# Editing a minibinder against a COQ10 START domain protein

The target is Coenzyme Q-binding protein COQ10 START domain-containing protein.

Target sequence: MPTVNRTALVRHTPQQMFDLVNDFERYPEFLPGCRRARLLERDDVHLIGEMTLGRAGVEQTITTRNNLFAPERIEMSLVKGPFKRLTGRWLFIPMGEDACKVSLEMDFEFSNRLLGMAFGKLFQQIAGQLVDAFTKRADELYGR

Starting binder: MLSKEERRRRLREEAHRRLEEERRRVEAALRAAGASEEDIQLHRALFQVAKAMVDWRVEVLFED

The two are predicted to dock like this:
């Protein structure tokens, strides 16, 4: 079962990074390949969102639920989409006053095994680039 | 002696060429294995995300 892991040290607080990852509707502004993001539900402990990936004519929409444990953890699972299973976990571990270790772990399963084999390495790169994209956005928003 | 812009363009074009070659190979293998059209469409969408990520990475490499 494919698992994607990425960890990075960033010069932003856990709360800053948590807020950024939780700001679902702004994803199309900075996440490569994200065309639209629509918030369906939100309160202090959960978020349900719909994300459209790809480009015109070749798009895929997924709906996910995020359980929120501010500011340390976000747990994501698939509500609706083309995967057999998709889960994820963000961790924001304090590293002093103005930094944290950001960790993203994702587990996914395709119904077609060949598709899973073809995308395993690519998803490792995607997870790393996701963390980098959030870090770059944080630098723009919060200064660094 | 290539300009910064020309080096960026060439890197992006080569990356796109490699990605498209891979896309065609994987799609052909999926079809030969009897994959559903849903699997094919998922593969195509994921490929577009990969392409967008490559474009983003190339832009970051050529930032001042």
């Amino acid at each position: 079962m494919p698992t994607v892991n990425r960890t990075a040290l960033v010069r932003h607080t856990p709360q800053q990074m948590f807020d950024l990852v939780n700001d679902f509707e702004r994803y199309p502004e900075f996440l490569p390949g994200c065309r639209r993001a629509r918030l369906l539900e939100r309160d202090d402990v959960h978020l349900i969102g719909e994300m459209t990936l790809g480009r015109a004519g070749v798009e895929q929409t997924i709906t996910t639920r995020n359980n929120l444990f501010a500011p340390e953890r976000i747990e994501m699972s698939l509500v609706k989409g083309p995967f057999k299973r998709l889960t994820g976990r963000w961790l924001f571990i304090p590293m002093g006053e103005d930094a944290c270790k950001v960790s993203l772990e994702m587990d996914f399963e395709f119904s077609n095994r060949l598709l899973g084999m073809a995308f395993g390495k690519l998803f490792q790169q995607i997870a790393g680039q996701l963390v980098d994209a959030f870090t770059k956005r944080a630098d723009e928003l919060y200064g660094r | 002696m290539l300009s910064k812009e020309e080096r960026r363009r060439r890197l992006r074009e080569e990356a796109h060429r490699r990605l498209e070659e891979e896309r065609r190979r994987v799609e052909a293998a999926l079809r030969a294995a009897g994959a559903s059209e849903e699997d094919i469409q998922l593969h195509r969408a994921l490929f577009q995300v990969a392409k967008a990520m490559v474009d983003w990475r190339v832009e970051v490499l050529f930032e001042d």

All structures here are modeled, so every binding effect is a prediction rather than a measurement.

## A33Y/A50H/E63D

Binder Ala33 (helix 1) grazes target Leu114, Ala50 (helix 2) rests on target Leu122, and loop Glu63 pairs with target Lys136. What follows from enlarging both alanines and shortening the acid?

Result: Predicted binding is sharply reduced, with no reliable pose. The rings may crowd the leucines. The starting design stays.

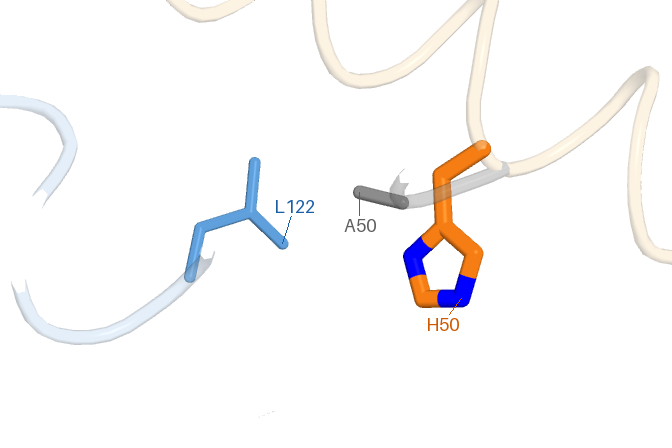
A50H beside target Leu122, with the old side chain gray, the new one orange and target residues blue. Only one of the repeated predictions is pictured each time, with dashes for its possible hydrogen bonds; the discussion ignores those that don't recur across predictions.

## L42A/H43N/Q48E

On binder helix 2, Leu42 touches target Gln60, Pro82, Phe110 and Leu115, His43 meets target Phe119, and Gln48 hydrogen-bonds to target Arg55. How do two smaller residues and an acid fare?

Result: Predicted binding is improved, making this the best design so far. Ala42 and Asn43 barely reach the target, but Glu48 forms a salt bridge with Arg55, plausibly outweighing the lost packing.

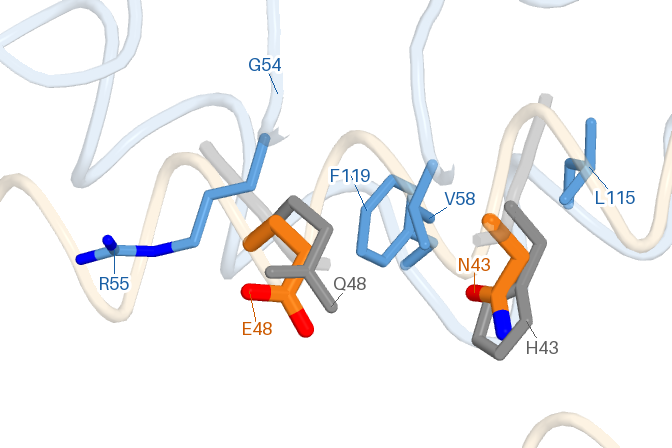
Q48E and H43N with target Arg55, Val58, Leu115 and Phe119.

## L30H/A42Q/F47M

Binder Leu30 (helix 1) covers target Leu114 and Leu115. On helix 2, Ala42 skims target Pro82 and Phe47 meets target Leu122. What do histidine, glutamine and methionine do here?

Result: The mutant is dropped, its predicted binding greatly reduced and its placement uncertain. Polar groups at 30 and 42 may suit their greasy surroundings poorly.

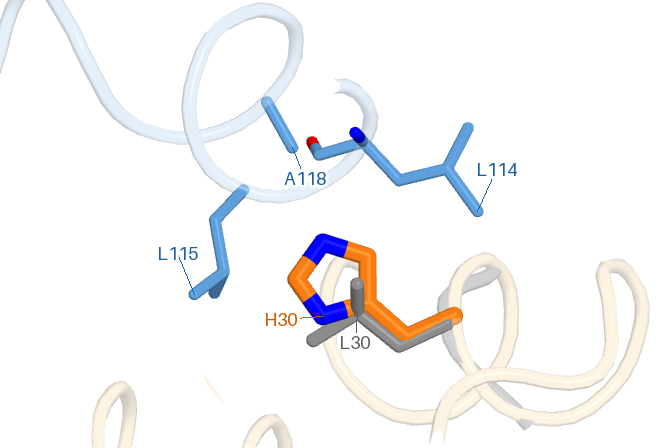
L30H overlaid on the earlier pose, near target Leu114, Leu115 and Ala118.

## A33E/F47K/V60R

Binder Ala33, Phe47 and Val60 (helix 2) touch target Leu114, Leu122 and Lys136, respectively. What if all three become charged?

Result: Predicted binding is essentially unchanged, so nothing carries forward. Glu33 still touches Leu114 and Lys47 meets target Phe119, perhaps through their nonpolar stems. Arg60 brings like charge near Lys136, which loses its bridge to binder Glu63.

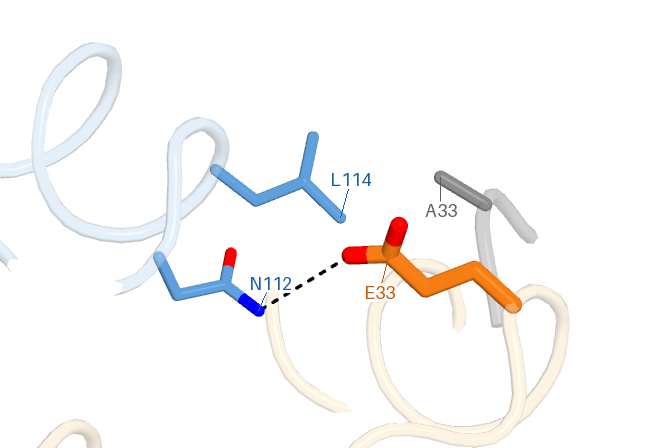
A33E beside target Asn112 and Leu114.

## Q41V/M53I/W56I

On binder helix 2, Gln41 brushes target Val58, Met53 touches target Pro32 and Gln129, and Trp56 spans target Pro32, Asp132, Ala133 and Lys136. How do beta-branched replacements compare?

Result: They leave predicted binding reduced and are discarded. Ile53 adds target Ile126, but Ile56 retains only Pro32, suggesting that the broad ring is missed.

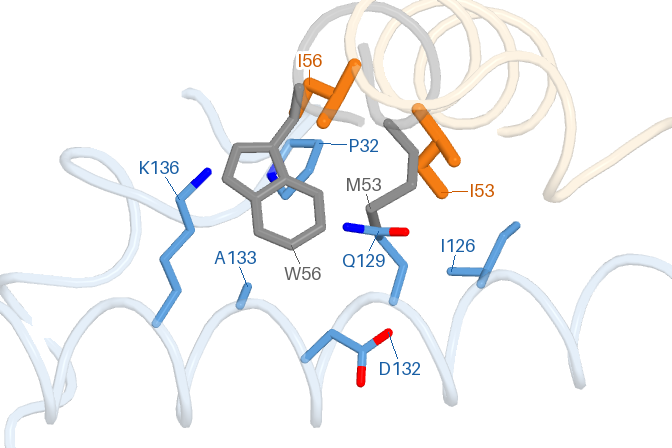
M53I and W56I with target Pro32, Ile126, Gln129, Asp132, Ala133 and Lys136.

## L19K/D39L/K51H

Binder Leu19 (helix 1) grazes target Leu122. On helix 2, Asp39 hydrogen-bonds to target Asn112, while Lys51 has no steady partner. What comes of rearranging polar and nonpolar groups?

Result: The edits are not kept, as predicted binding is about unchanged. Lys19 hydrogen-bonds to target Gln125, and Leu39 trades Asn112 for target Phe119. Lost packing at binder Val26, Leu30 and Ala50 may offset the gains.

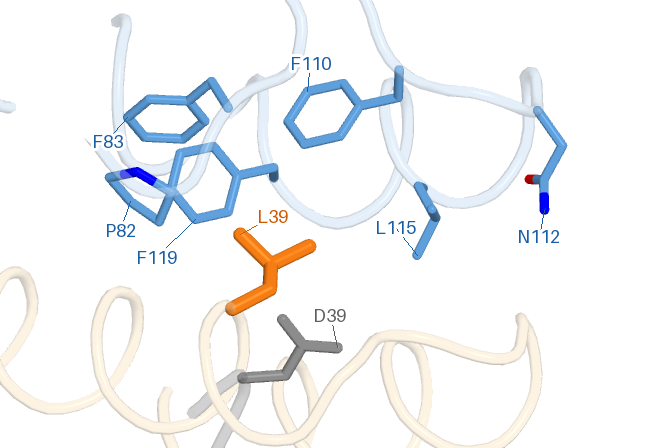
D39L near target Asn112, Leu115 and Phe119.

## L30M/Q41D/A45G

Binder Leu30 sits on target Leu114 and Leu115, Gln41 skims target Val58, and Ala45 (helix 2) lies against target Val58, Glu59 and Gln60. What do methionine, aspartate and glycine change?

Result: Predicted binding is strongly reduced, and the mutant is set aside. Met30 and Gly45 make only glancing contact, and Asp41 none that lasts. Glycine may also loosen the helix.

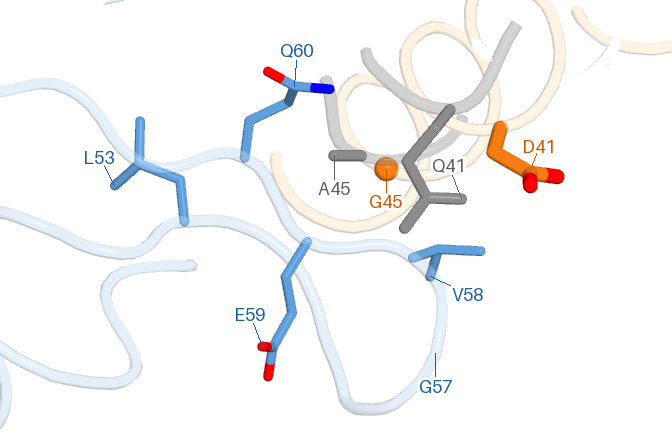
A45G and Q41D beside target Val58, Glu59 and Gln60.

## D39S/A45F/E48F

Binder Asp39 bonds to target Asn112, Ala45 faces the target's Val58–Gln60 stretch, and Glu48 pairs with target Arg55. What happens with a serine and two phenylalanines?

Result: No dependable pose emerges, and with predicted binding much reduced, the edits are dropped. Phe48 cannot form the salt bridge, and Phe45 may be too bulky.

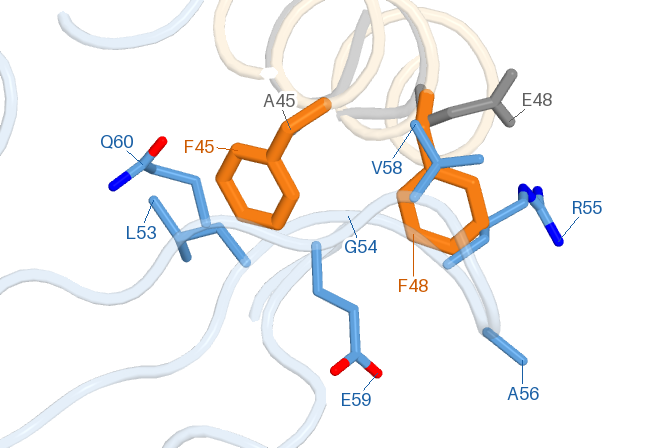
E48F and A45F superimposed on the earlier pose, near target Arg55, Val58 and Gln60.

## A45V/A52S/W56F

Binder Ala45 touches target Val58 through Gln60, while Ala52 (helix 2) and Trp56 share target Pro32. Do these conservative swaps matter?

Result: Predicted binding is roughly unchanged, so the best design so far stands. Val45 adds target Leu53, and Ser52 hydrogen-bonds to target Arg55. Phe56 keeps all of tryptophan's partners, suggesting that a smaller aromatic ring suffices.

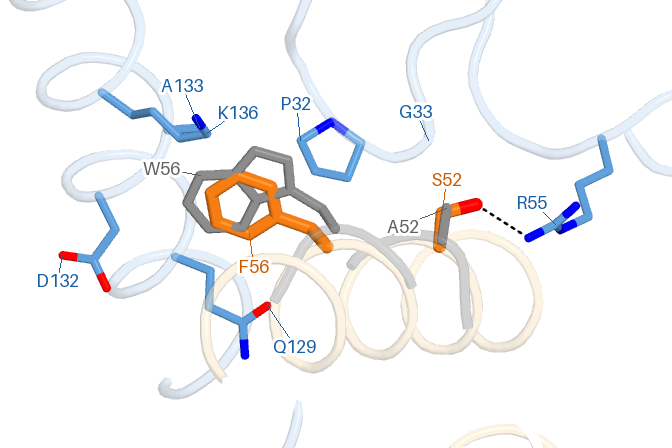
W56F and A52S with target Pro32, Arg55, Asp132, Ala133 and Lys136.

## L30F/A35S/L46P

Binder Leu30 contacts target Leu114 and Leu115, loop Ala35 brushes target Asn112, and Leu46 (helix 2) nestles against target Phe119, Phe123 and Ile126. How does this trio fare?

Result: Predicted binding is heavily reduced, without a trustworthy pose, and the mutant is discarded. Proline probably disrupts helix 2 while removing hydrophobic contact.

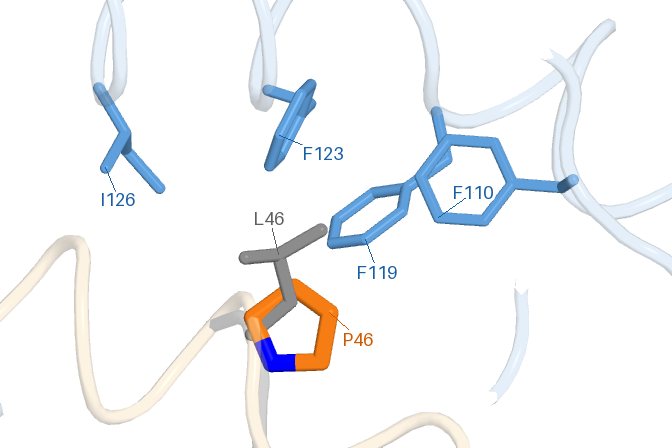
L46P laid onto the earlier pose, among target Phe110, Phe119, Phe123 and Ile126.

## A45G/L46I/D55P

On binder helix 2, Ala45 meets target Val58 through Gln60, Leu46 meets target Phe119, Phe123 and Ile126, and Asp55 has no regular partner. What do glycine, isoleucine and proline bring?

Result: They bring greatly reduced predicted binding and no settled pose, so none is kept. Glycine and proline both tend to destabilize helices, which obscures isoleucine's effect.

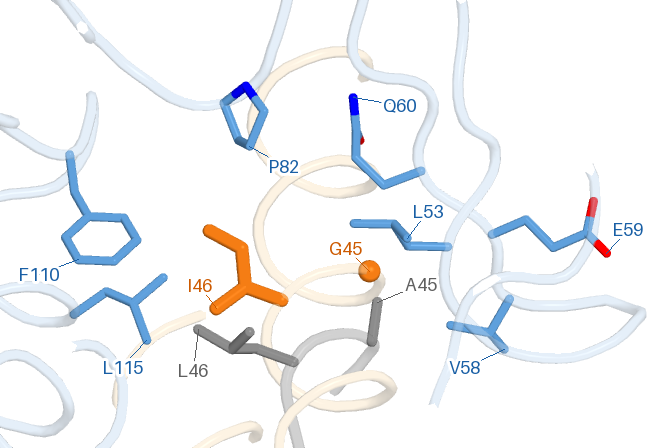
L46I and A45G near target Val58, Gln60, Pro82 and Phe110.

## A33E/A42L/A45V

Binder Ala33 touches target Leu114, Ala42 barely reaches target Pro82, and Ala45 lies along target Val58 through Gln60. What if all three grow?

Result: This mutant becomes the best design so far, with improved predicted binding. Glu33 hydrogen-bonds to target Asn112, the restored Leu42 presses on Pro82 and target Phe110, and Val45 reaches target Leu53. Fuller packing may explain the gain, though A33E and A45V each appeared earlier in mutants with no net benefit.

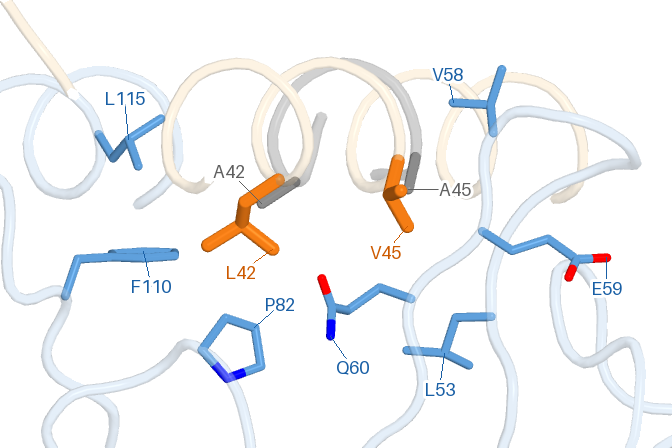
A45V and A42L with target Leu53, Val58, Pro82 and Phe110.

## V45Y/V60F/E63K

Binder Val45 contacts target Leu53 and Val58 through Gln60, while Val60 and Glu63 both engage target Lys136. What do two rings and a charge reversal do?

Result: Predicted binding is markedly reduced, and the edits are dropped. Lys63 loses the salt bridge, and Tyr45 loses Val58. Binder Gln41 also releases the backbone of target Glu59, perhaps because tyrosine displaces the helix.

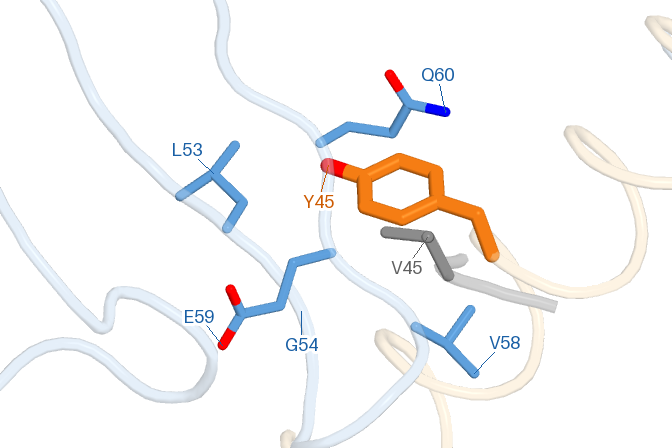
V45Y beside target Leu53, Val58, Glu59 and Gln60.

## A35P/L46F/E48D

Binder Ala35 grazes target Asn112, Leu46 touches target Phe110, Phe119 and Phe123, and Glu48 lies along target Gly54, Arg55 and Val58. How do a loop proline, a ring and a shorter acid compare?

Result: With predicted binding reduced, the best design so far remains. Phe46 adds target Phe83, while Pro35 makes no steady contact. Asp48 keeps the Arg55 bridge but loses Gly54 and Val58, so glutamate's length may matter.

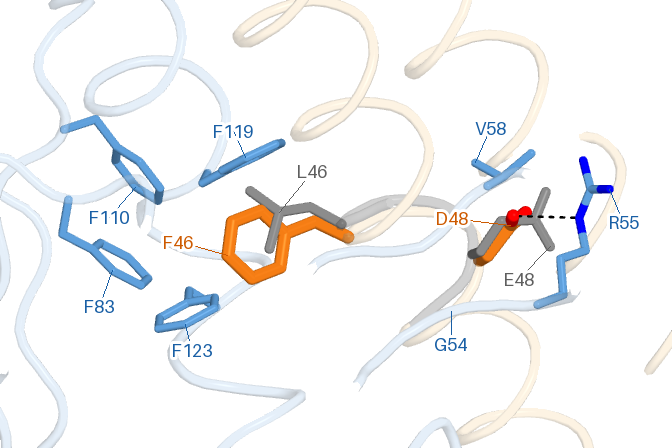
L46F and E48D with target Arg55, Val58, Phe83, Phe110, Phe119 and Phe123.

## A29W/N43D/V45H

Binder Ala29 (helix 1) skims target Leu114, Asn43 now rests on target Leu115 and Phe119, and Val45 meets target Leu53 and Val58. What follows from adding two rings and an acid?

Result: Predicted binding is severely reduced, leaving no credible pose, and the mutant is dropped. The rings may not fit, and Asp43 would place charge against a hydrophobic surface.

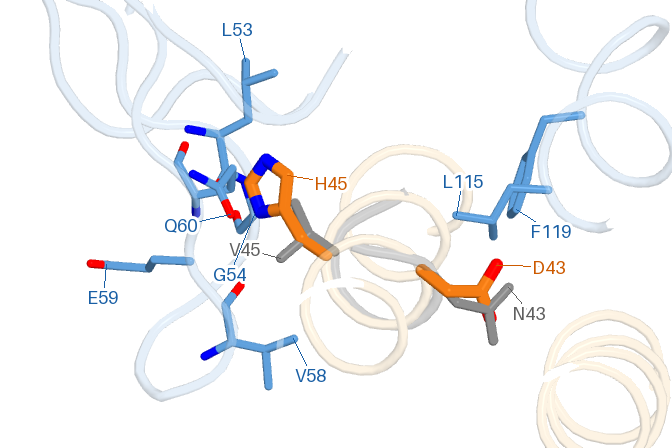
V45H and N43D overlaid on the earlier pose, near target Leu53, Val58, Leu115 and Phe119.

## R23G/Q41H/V60R

Binder Arg23 (helix 1) has no steady partner, Gln41 hydrogen-bonds to the backbone of target Glu59, and Val60 touches target Lys136. What do glycine, histidine and arginine change?

Result: Predicted binding is improved, and all three edits are kept. His41 preserves the backbone bond, Gly23 has no lasting contact, and Arg60 puts like charge near Lys136. These contacts do not explain the gain.

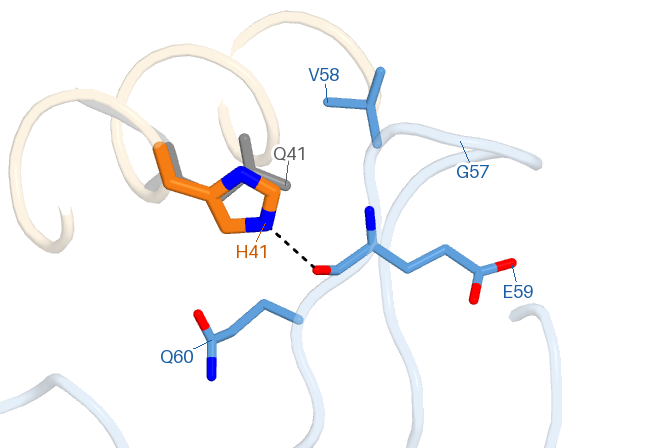
Q41H beside target Gly57, Val58, Glu59 and Gln60.

## The final design

The overall best carries R23G/A33E/Q41H/H43N/A45V/Q48E/V60R. Its modeled interface is confident, and predicted binding is greatly improved over the start.

Final binder: MLSKEERRRRLREEAHRRLEEEGRRVEAALRAEGASEEDIHLNRVLFEVAKAMVDWRVERLFED

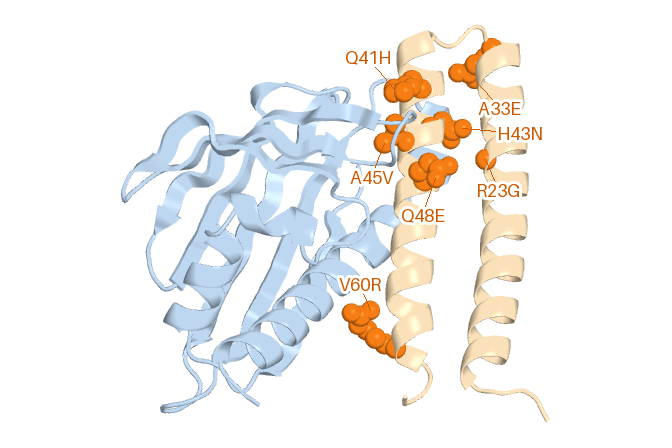
The final complex, with the target pale blue, the binder pale orange and side chains that differ from the start as orange spheres.

## What this target wants

Because edits always come in groups, preferences at single positions remain inferences.

The predictions favor a hydrophobic center: binder Leu30 on target Leu114 and Leu115, Leu42 on target Pro82 and Phe110, and Leu46 on target Phe110 and Phe119. Binder position 45 suits valine or alanine against the target's Val58–Gln60 stretch. Further along, binder Ala50 and Met53 cover target Leu122, and position 56 favors an aromatic ring over target Pro32 and Ala133.

Around that center, the favored polar pairs are binder Glu48 with target Arg55, binder Glu33 with target Asn112, and binder histidine or glutamine at 41 with the backbone of target Glu59. Binder Arg57, never edited, forms a salt bridge with target Asp132.

In the binder, the predictions argue against glycine or rings at 45, proline within helix 2, and replacing Leu30 or Leu46. Extra contacts alone do not guarantee improved predicted binding.